The target was 6-carboxy-5,6,7,8-tetrahydropterin synthase from Cyanophyceae: MSKWKLVTEFTFDSAHYIRDYDGPCGRMHGHTYTVRLEATSSTLHASEHCPHPVMVADFKSLRWAKKDVTKGGLDHGILNDILPDNYETTAEMIAQYIYDETKKRIPEGVQLKVAVSETPNSWVEYEE

The starting design was an 80-residue minibinder: ERLRLRVEVEDEDGERETIEGEAELARARDSDDSSAFIFLGNNIFVFKRIGDKLYFKFYRRDDRGRPRLVPVRILNIERQ

Predicted structure:
Amino acid sequence: MSKWKLVTEFTFDSAHYIRDYDGPCGRMHGHTYTVRLEATSSTLHASEHCPHPVMVADFKSLRWAKKDVTKGGLDHGILNDILPDNYETTAEMIAQYIYDETKKRIPEGVQLKVAVSETPNSWVEYEE
Amino acid sequence: ERLRLRVEVEDEDGERETIEGEAELARARDSDDSSAFIFLGNNIFVFKRIGDKLYFKFYRRDDRGRPRLVPVRILNIERQ
């Protein structure tokens, strides 16, 4: 069975702290986060912006997090304000949060993997 | 880095507030100075440069210490 894999990458700048952390990460600080998304499907889909079933998923749906926090994204804000209380602001939980929110925006049946990086040499990946 | 600042803000209702005191300036890690943070007591100012423009956001810690975005515009920032 043939399949399509769509890969997209973007950055956002945001601050965060880790609650009750003994060390520097417990104080508010910022990162440029890099997000990489891989969406895989054996079928193509329409979207809110295109009625023809010609995409794995719409780039606008995949890249929602790149937007400013006042427009529903994660850029130029403080993650502790954005993420619900059940998500700590570690790279692991940020990756899971982006996965959960992205799944709501893309067609059911699209397989998703999310990778998040706070530093150039380290990545956290989340998939189900 | 520490400095003394006076900041004047205006909320959506036109109400103005002056915030001043000792502030700590920090920059986002791995940023080309595109993002910076100013901590002034319970107030946090987030700056981002996009091209030639500088953008601001204002956060205030709630009673649990969690930062919450407050929709204001910054009218003035003065170093004292």

The site included target strand residues Asp13 to Ala15 and His29 to Thr32, with nonpolar surface supplied by loop residues Met28, Val69 and Ile78. It also held His76 and the acidic Asp68, Asp75, Asp81 and Asp85. All structures and changes in binding described here were computed, not measured.

## Candidate 1: Tyr59Trp

The Tyr59Trp variant was expected to bind more weakly than the starting design, the first incumbent. Binder Tyr59 had rested against target Gly77, Ile78 and Asp81 and hydrogen-bonded to the Ile78 backbone. Tryptophan is larger and lacks the hydroxyl, so it may have fitted this loop poorly, but the variant could not be placed reliably.

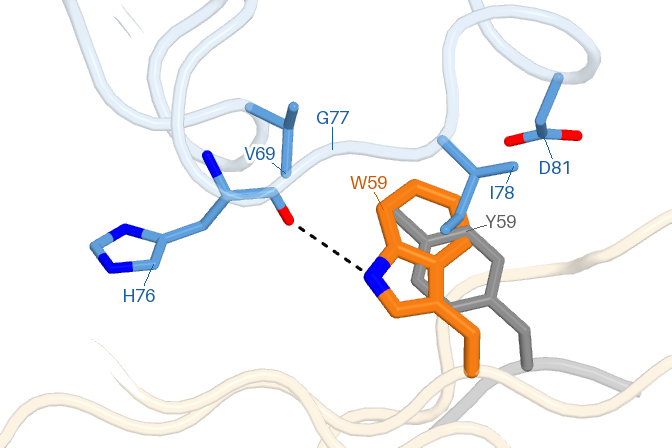
Tyr59Trp, with the old side chain in gray, the new one in orange, and target residues including Gly77, Ile78 and Asp81 in blue. Only one of the repeated predictions is pictured each time, with dashes for its possible hydrogen bonds; a bond that most other predictions lack is treated as absent in the text.

## Candidate 2: Arg29Tyr and Val46Gln

Against the target, Arg29Tyr with Val46Gln made for a worse predicted binder. Binder Arg29 had shared a backbone hydrogen bond with target Gly30, while Val46 lay against target His76 and Ile78. A polar glutamine may have suited that patch less well, although no dependable complex emerged and the two effects were not separated.

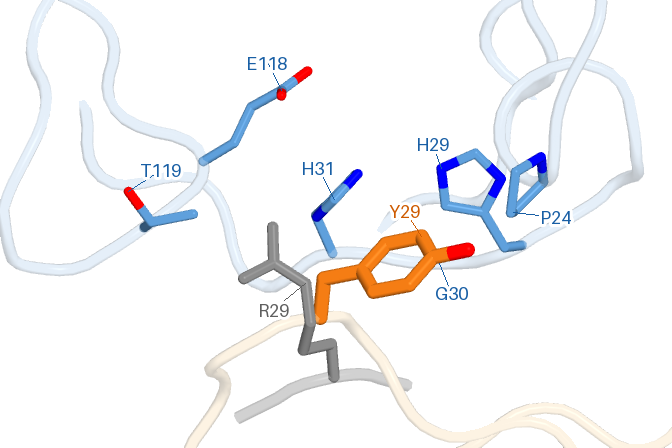
Arg29Tyr beside target His29, Gly30 and His31.

## Candidate 3: Ser34Thr and Lys48Phe

For Ser34Thr with Lys48Phe, the computed verdict was an impaired binder. Binder Ser34 had hydrogen-bonded to target Asp13, and Lys48 had formed salt bridges with target Asp13 and Asp75 while contacting His76. Phenylalanine cannot form those bridges, but with the variant's position uncertain, their loss could not be established as the cause.

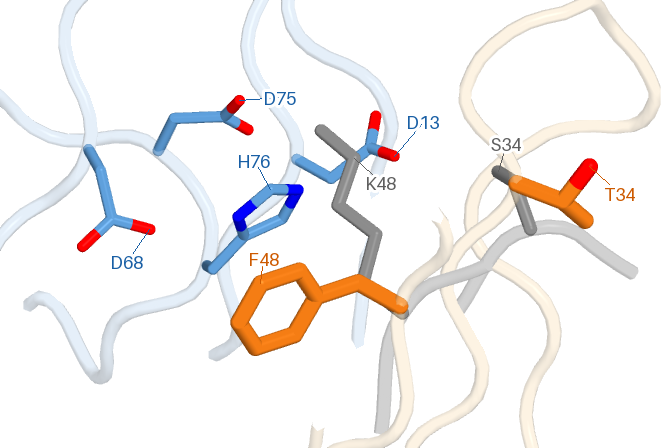
Lys48Phe and Ser34Thr near target Asp13, Asp75 and His76.

## Candidate 4: Tyr59Gln and Arg66Asp

Weaker binding than the incumbent's was expected from Tyr59Gln with Arg66Asp. The first mutation removed the ring lying on target Gly77 and Ile78, and the second reversed a charge paired with target Asp85. Lost packing and repulsion were both plausible, though the model settled on no clear arrangement.

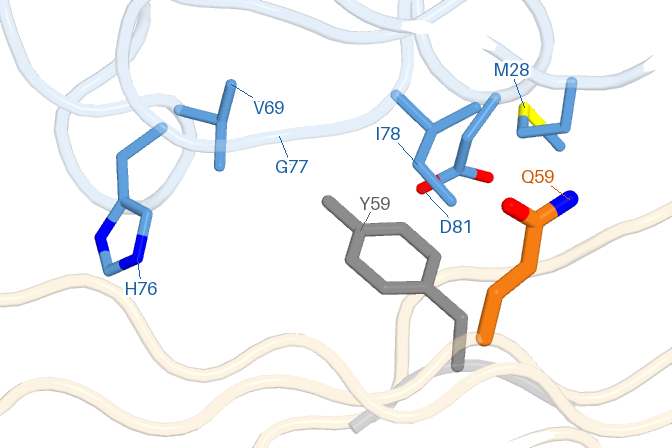
Tyr59Gln, laid onto the earlier design's pose, with target Gly77, Ile78 and Asp81.

## Candidate 5: Ile44Val and Lys48Trp

Together, Ile44Val and Lys48Trp made for a far better predicted binder, which became the incumbent. Binder Val44 kept the contact with target Ile78. Trp48 stayed against target His76 but gave up the backbone hydrogen bond to it and the salt bridges to Asp13 and Asp75.

The binder also shifted. Its Ala28 left target Gly30 for Asp13 and Thr32, pairing backbones with the latter, while its Ser34 and Val46 lost contact with target Asp13 and Ile78, respectively. A broad indole against histidine, along with the new seating, may have outweighed exposed salt bridges, but neither mutation was tested alone.

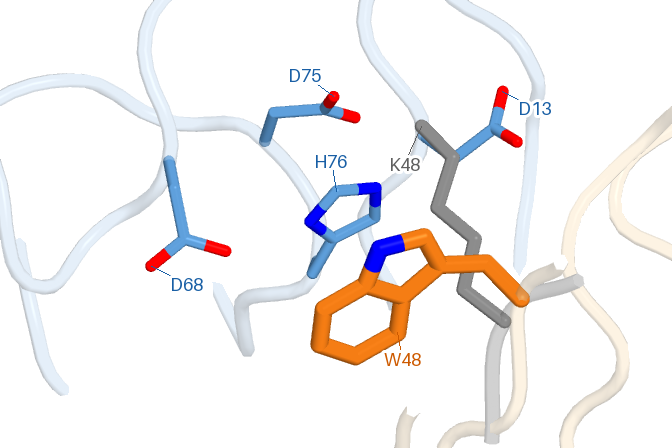
Lys48Trp with target Asp13, Asp68, Asp75 and His76.

## Candidate 6: Val44Leu and Trp48Tyr

The modelled verdict on Val44Leu with Trp48Tyr was a binder severely impaired relative to the new incumbent. Leucine lengthened the side chain facing target Ile78, and tyrosine offered target His76 a smaller ring. No reliable complex was obtained, suggesting that a merely similar side chain was insufficient at one or both positions.

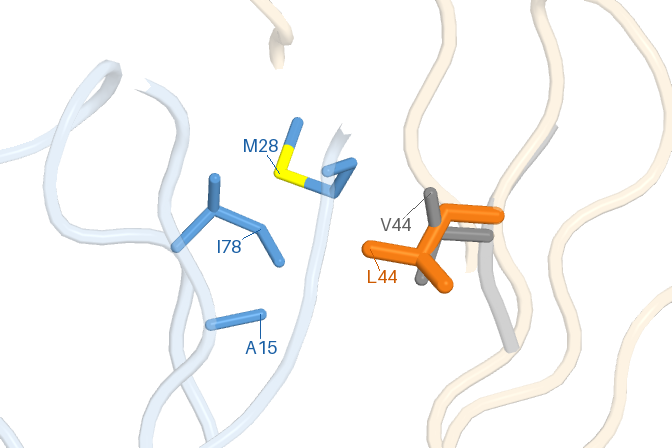
Val44Leu near target Ala15, Met28 and Ile78.

## Candidate 7: Phe37Tyr and Tyr59Ser

The variant carrying Phe37Tyr and Tyr59Ser was expected to bind far more weakly. Binder Phe37 had covered target Ser14, Ala15 and Gly30, where an added hydroxyl may have been hard to accommodate. Serine was probably too short to replace Tyr59 against target Gly77 and Ile78. The variant's placement was too uncertain to check either idea.

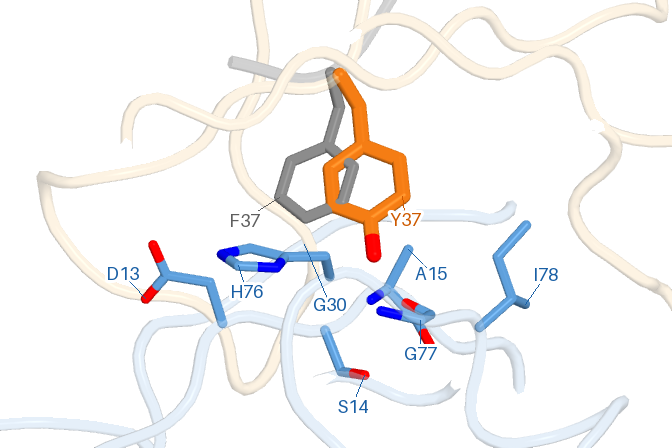
Phe37Tyr, laid onto the earlier design's pose, with target Ser14, Ala15 and Gly30.

## Candidate 8: Tyr59Asn and Gly65Ala

Tyr59Asn with Gly65Ala made for a much worse predicted binder, with no well-defined binding position. Binder Gly65 had only grazed target Tyr17, whereas Tyr59 had lain along target Gly77 and Ile78 and hydrogen-bonded to the His76 backbone. Losing the ring was a likely cost, though glycine's backbone freedom may also have mattered.

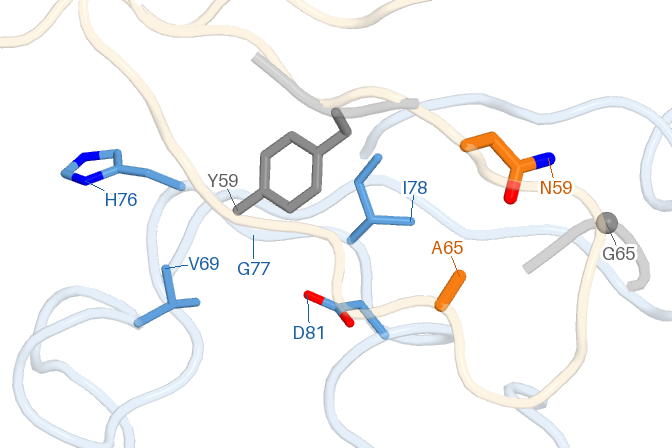
Tyr59Asn and Gly65Ala, laid onto the earlier design's pose, with target His76, Gly77 and Ile78.

## Candidate 9: Lys57Met and Gly65Met

For Lys57Met with Gly65Met, the prediction was a greatly impaired binder. Binder Lys57 had formed a salt bridge with target Asp68 and leaned on Val69. Methionine offered similar length without the charge, while the other mutation added bulk near target Tyr17. Either could have contributed, and the complex remained unresolved.

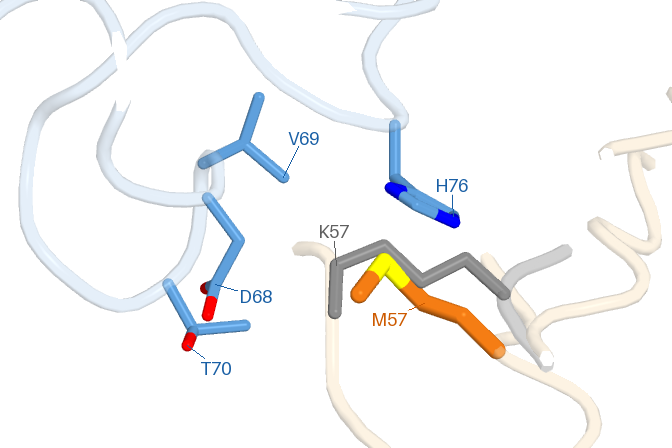
Lys57Met beside target Asp68, Val69, Thr70 and His76.

## Candidate 10: Ala28Asn and Phe37Leu

Much weaker binding was expected from Ala28Asn with Phe37Leu. Binder Ala28 had sat against target Asp13, His31 and Thr32, and Phe37 against target Ser14, Ala15 and Gly30. The variant found no convincing placement, perhaps because of the new polar amide or the loss of a flat ring over small residues.

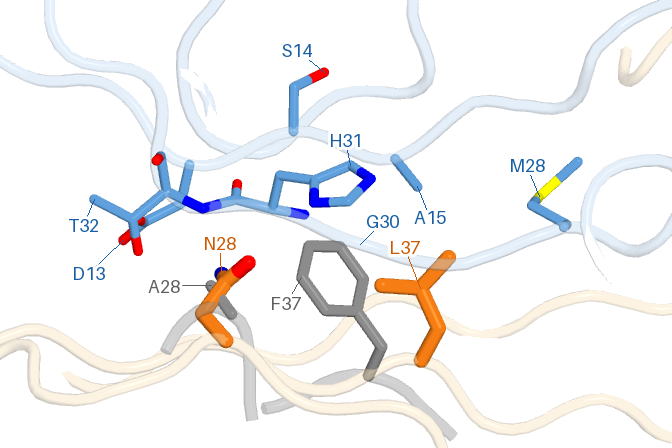
Phe37Leu and Ala28Asn with target Asp13, Ala15, Gly30 and Thr32.

## Candidate 11: Arg29Tyr

On its own, Arg29Tyr made for a far worse predicted binder that could not be positioned with confidence. Binder Arg29 had simply rested on target Thr32. That contact did not explain so large a loss, but the mutation was here shown to be unfavorable by itself.

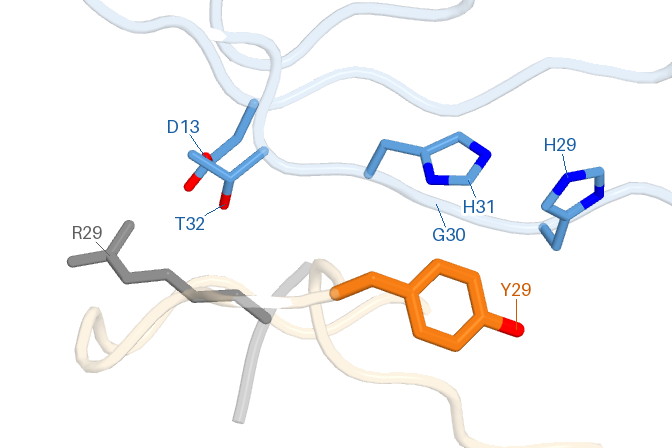
Arg29Tyr near target Asp13, His31 and Thr32.

## Candidate 12: Ala28Ile and Phe39Ser

The computed verdict on Ala28Ile with Phe39Ser was a heavily impaired binder. Binder Phe39 had covered target Ala15, Met28 and His29, whereas serine made no lasting contact. The binder shifted, and Ile28 met target Gly30 in place of Asp13, His31 and Thr32, losing the backbone bond to Thr32. Binder Arg29 and Ser35 also let go of target Thr32 and Asp13, respectively. New packing by binder Phe37, Val46 and Trp48 apparently did not compensate.

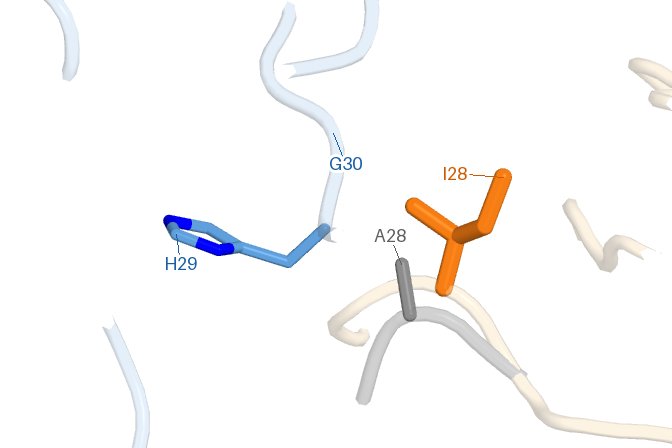
Ala28Ile, with the old binder laid onto the new pose, beside target His29 and Gly30.

## Candidate 13: Pro67Leu and Leu69Trp

The variant with Pro67Leu and Leu69Trp was expected to bind far less tightly. Binder Pro67 had nestled among target Tyr17, Met28, Ile78 and Asn80, while Leu69 only brushed target Thr70 and Asp81. Losing the compact, rigid proline was a plausible cause, but without a trustworthy structure, crowding by tryptophan could not be excluded.

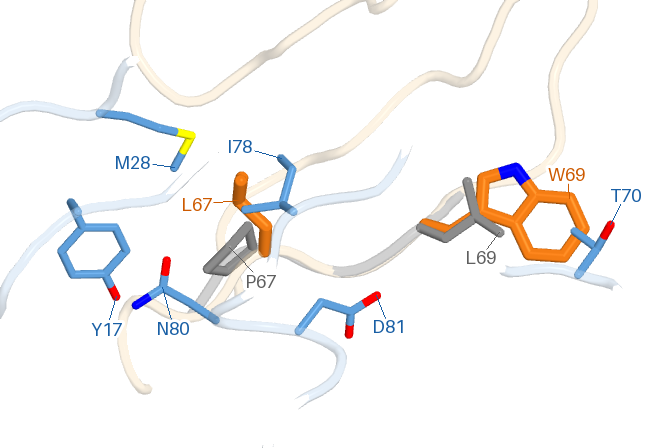
Pro67Leu and Leu69Trp, laid onto the earlier design's pose, with target Tyr17, Met28, Ile78 and Asp81.

## Candidate 14: Ala26Gln and Ser31Asp

Ala26Gln with Ser31Asp made for a better predicted binder, and both mutations were carried forward. Neither original residue had engaged the target consistently. The longer Gln26 reached target His29 and hydrogen-bonded to the Gly30 backbone, while binder Asp31 still had no stable partner. The glutamine was thus the more visible explanation, though its effect was not isolated.

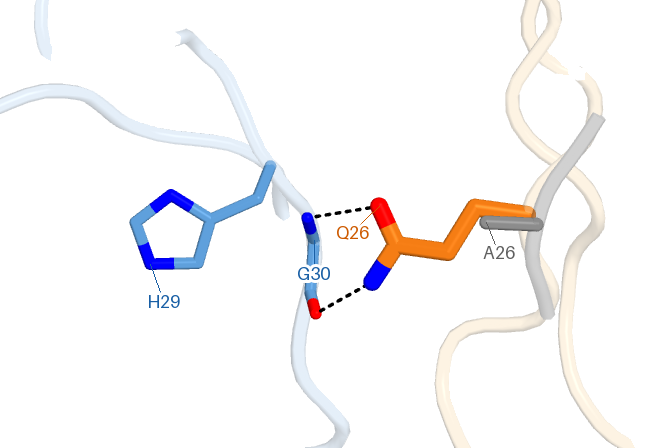
Ala26Gln beside target His29 and Gly30.

## Candidate 15: Ala28Leu

For Ala28Leu, the modelled verdict was an improved binder, and it became the incumbent. Leucine kept alanine's contacts with target Asp13 and His31 and added Gly30, while giving up the packing and backbone bond with Thr32. Its larger nonpolar surface probably covered these strands more fully. Nearby, binder Gln26 moved its packing from target His29 to Gly30, and binder Asp33 gained a hydrogen bond to target His76 but approached the like-charged Asp75.

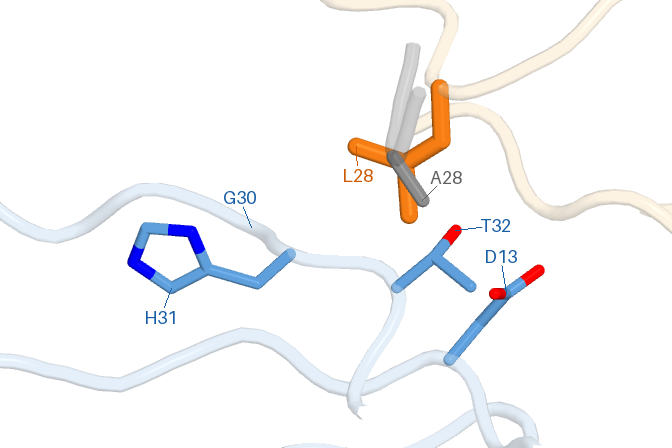
Ala28Leu with target Asp13, Gly30, His31 and Thr32.

## Candidate 16: Arg29Tyr and Asp30Ala

Far weaker binding was expected from Arg29Tyr with Asp30Ala. In this incumbent, Arg29 formed a salt bridge with target Asp13 and both touched and hydrogen-bonded to Thr32. Tyrosine made only a backbone hydrogen bond to Thr32. Binder Ala30 gained contacts with target Thr11, Phe12 and Asp13, and binder Asp31 bonded to Thr11.

Elsewhere, the binder lost the Ser35 backbone bond to target Asp13, the Phe37 contact with target Gly30 and the Lys57 salt bridge to target Asp68. Given candidate 11, replacing the arginine probably contributed to the decline.

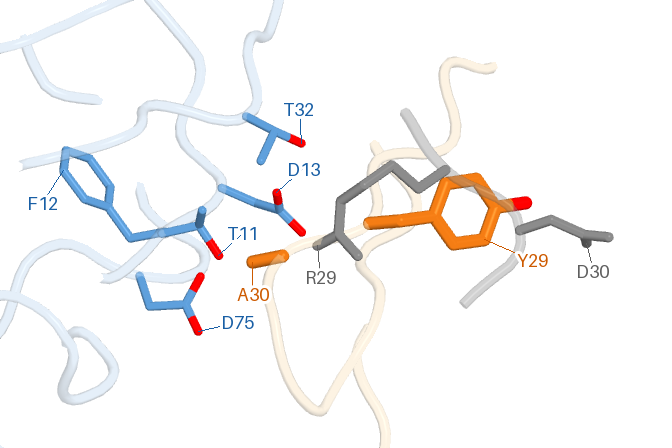
Arg29Tyr and Asp30Ala with target Thr11, Phe12, Asp13 and Thr32.

## Candidate 17: Lys57Phe and Arg61Thr

Lys57Phe with Arg61Thr made for a much worse predicted binder, whose position was left in doubt. Binder Lys57 had paired with target Asp68, touched Val69 and hydrogen-bonded to the His76 backbone, whereas Arg61 only skimmed target Tyr17 and Met28. As in candidate 9, losing the lysine's charged tip was a plausible but unisolated cause.

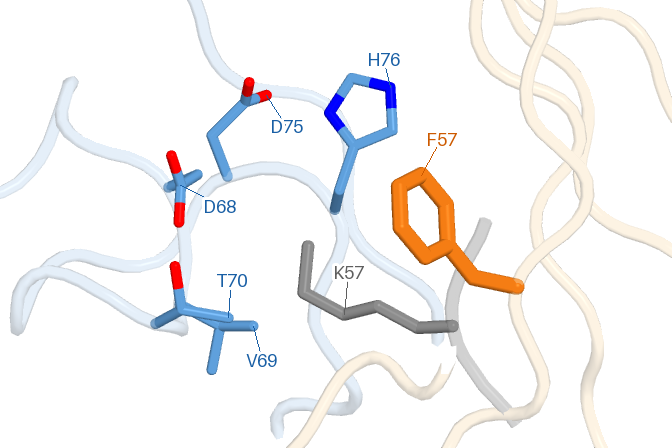
Lys57Phe near target Asp68, Val69 and His76.

## The final design and the target's preferences

The best design was candidate 15, which carried Ala26Gln, Ala28Leu, Ser31Asp, Ile44Val and Lys48Trp. It had a confidently modelled interface and was predicted to bind far better than the start.

Its sequence was: ERLRLRVEVEDEDGERETIEGEAELQRLRDDDDSSAFIFLGNNVFVFWRIGDKLYFKFYRRDDRGRPRLVPVRILNIERQ

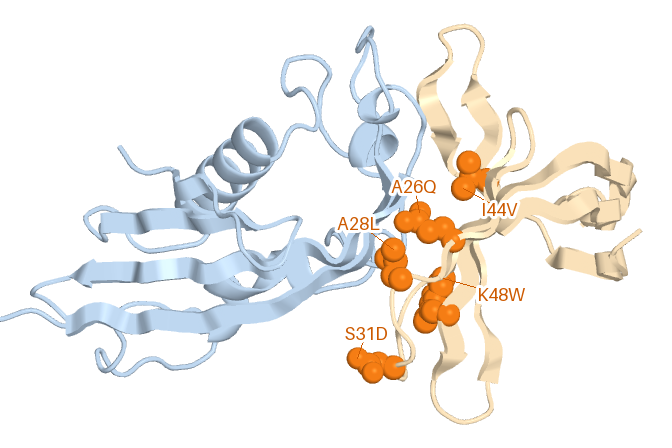
The final complex, with the target in pale blue, the binder in pale orange and the side chains that differ from the start as orange spheres.

Along the target's strands, the predictions favored leucine at binder position 28 and arginine at 29, both supported by single mutations. They also favored Gln26, introduced with Asp31, reaching the target Gly30 backbone. Binder Ser35 hydrogen-bonded to target Asp13, and the rings of Phe37 and Phe39 covered the surface around target Ala15.

At the target's loops, the largest predicted gain came from pairing a small nonpolar Val44 against target Ile78 with a broad Trp48 against target His76. The favored binder also kept Tyr59 and the compact Pro67 around target Ile78, with positive Lys57, Arg66 and Arg68 facing target Asp68, Asp85 and Asp81, respectively.

The clearest changes to avoid were tyrosine at binder position 29 and tryptophan at 59. On the weaker evidence of paired mutations, the predictions also disfavored replacing Phe37 or Pro67, putting small or polar side chains in place of Phe39, Val46 or Tyr59, and removing the positive charge at 57 or 66. Not every salt bridge was needed, however, since the best design did without those of Lys48.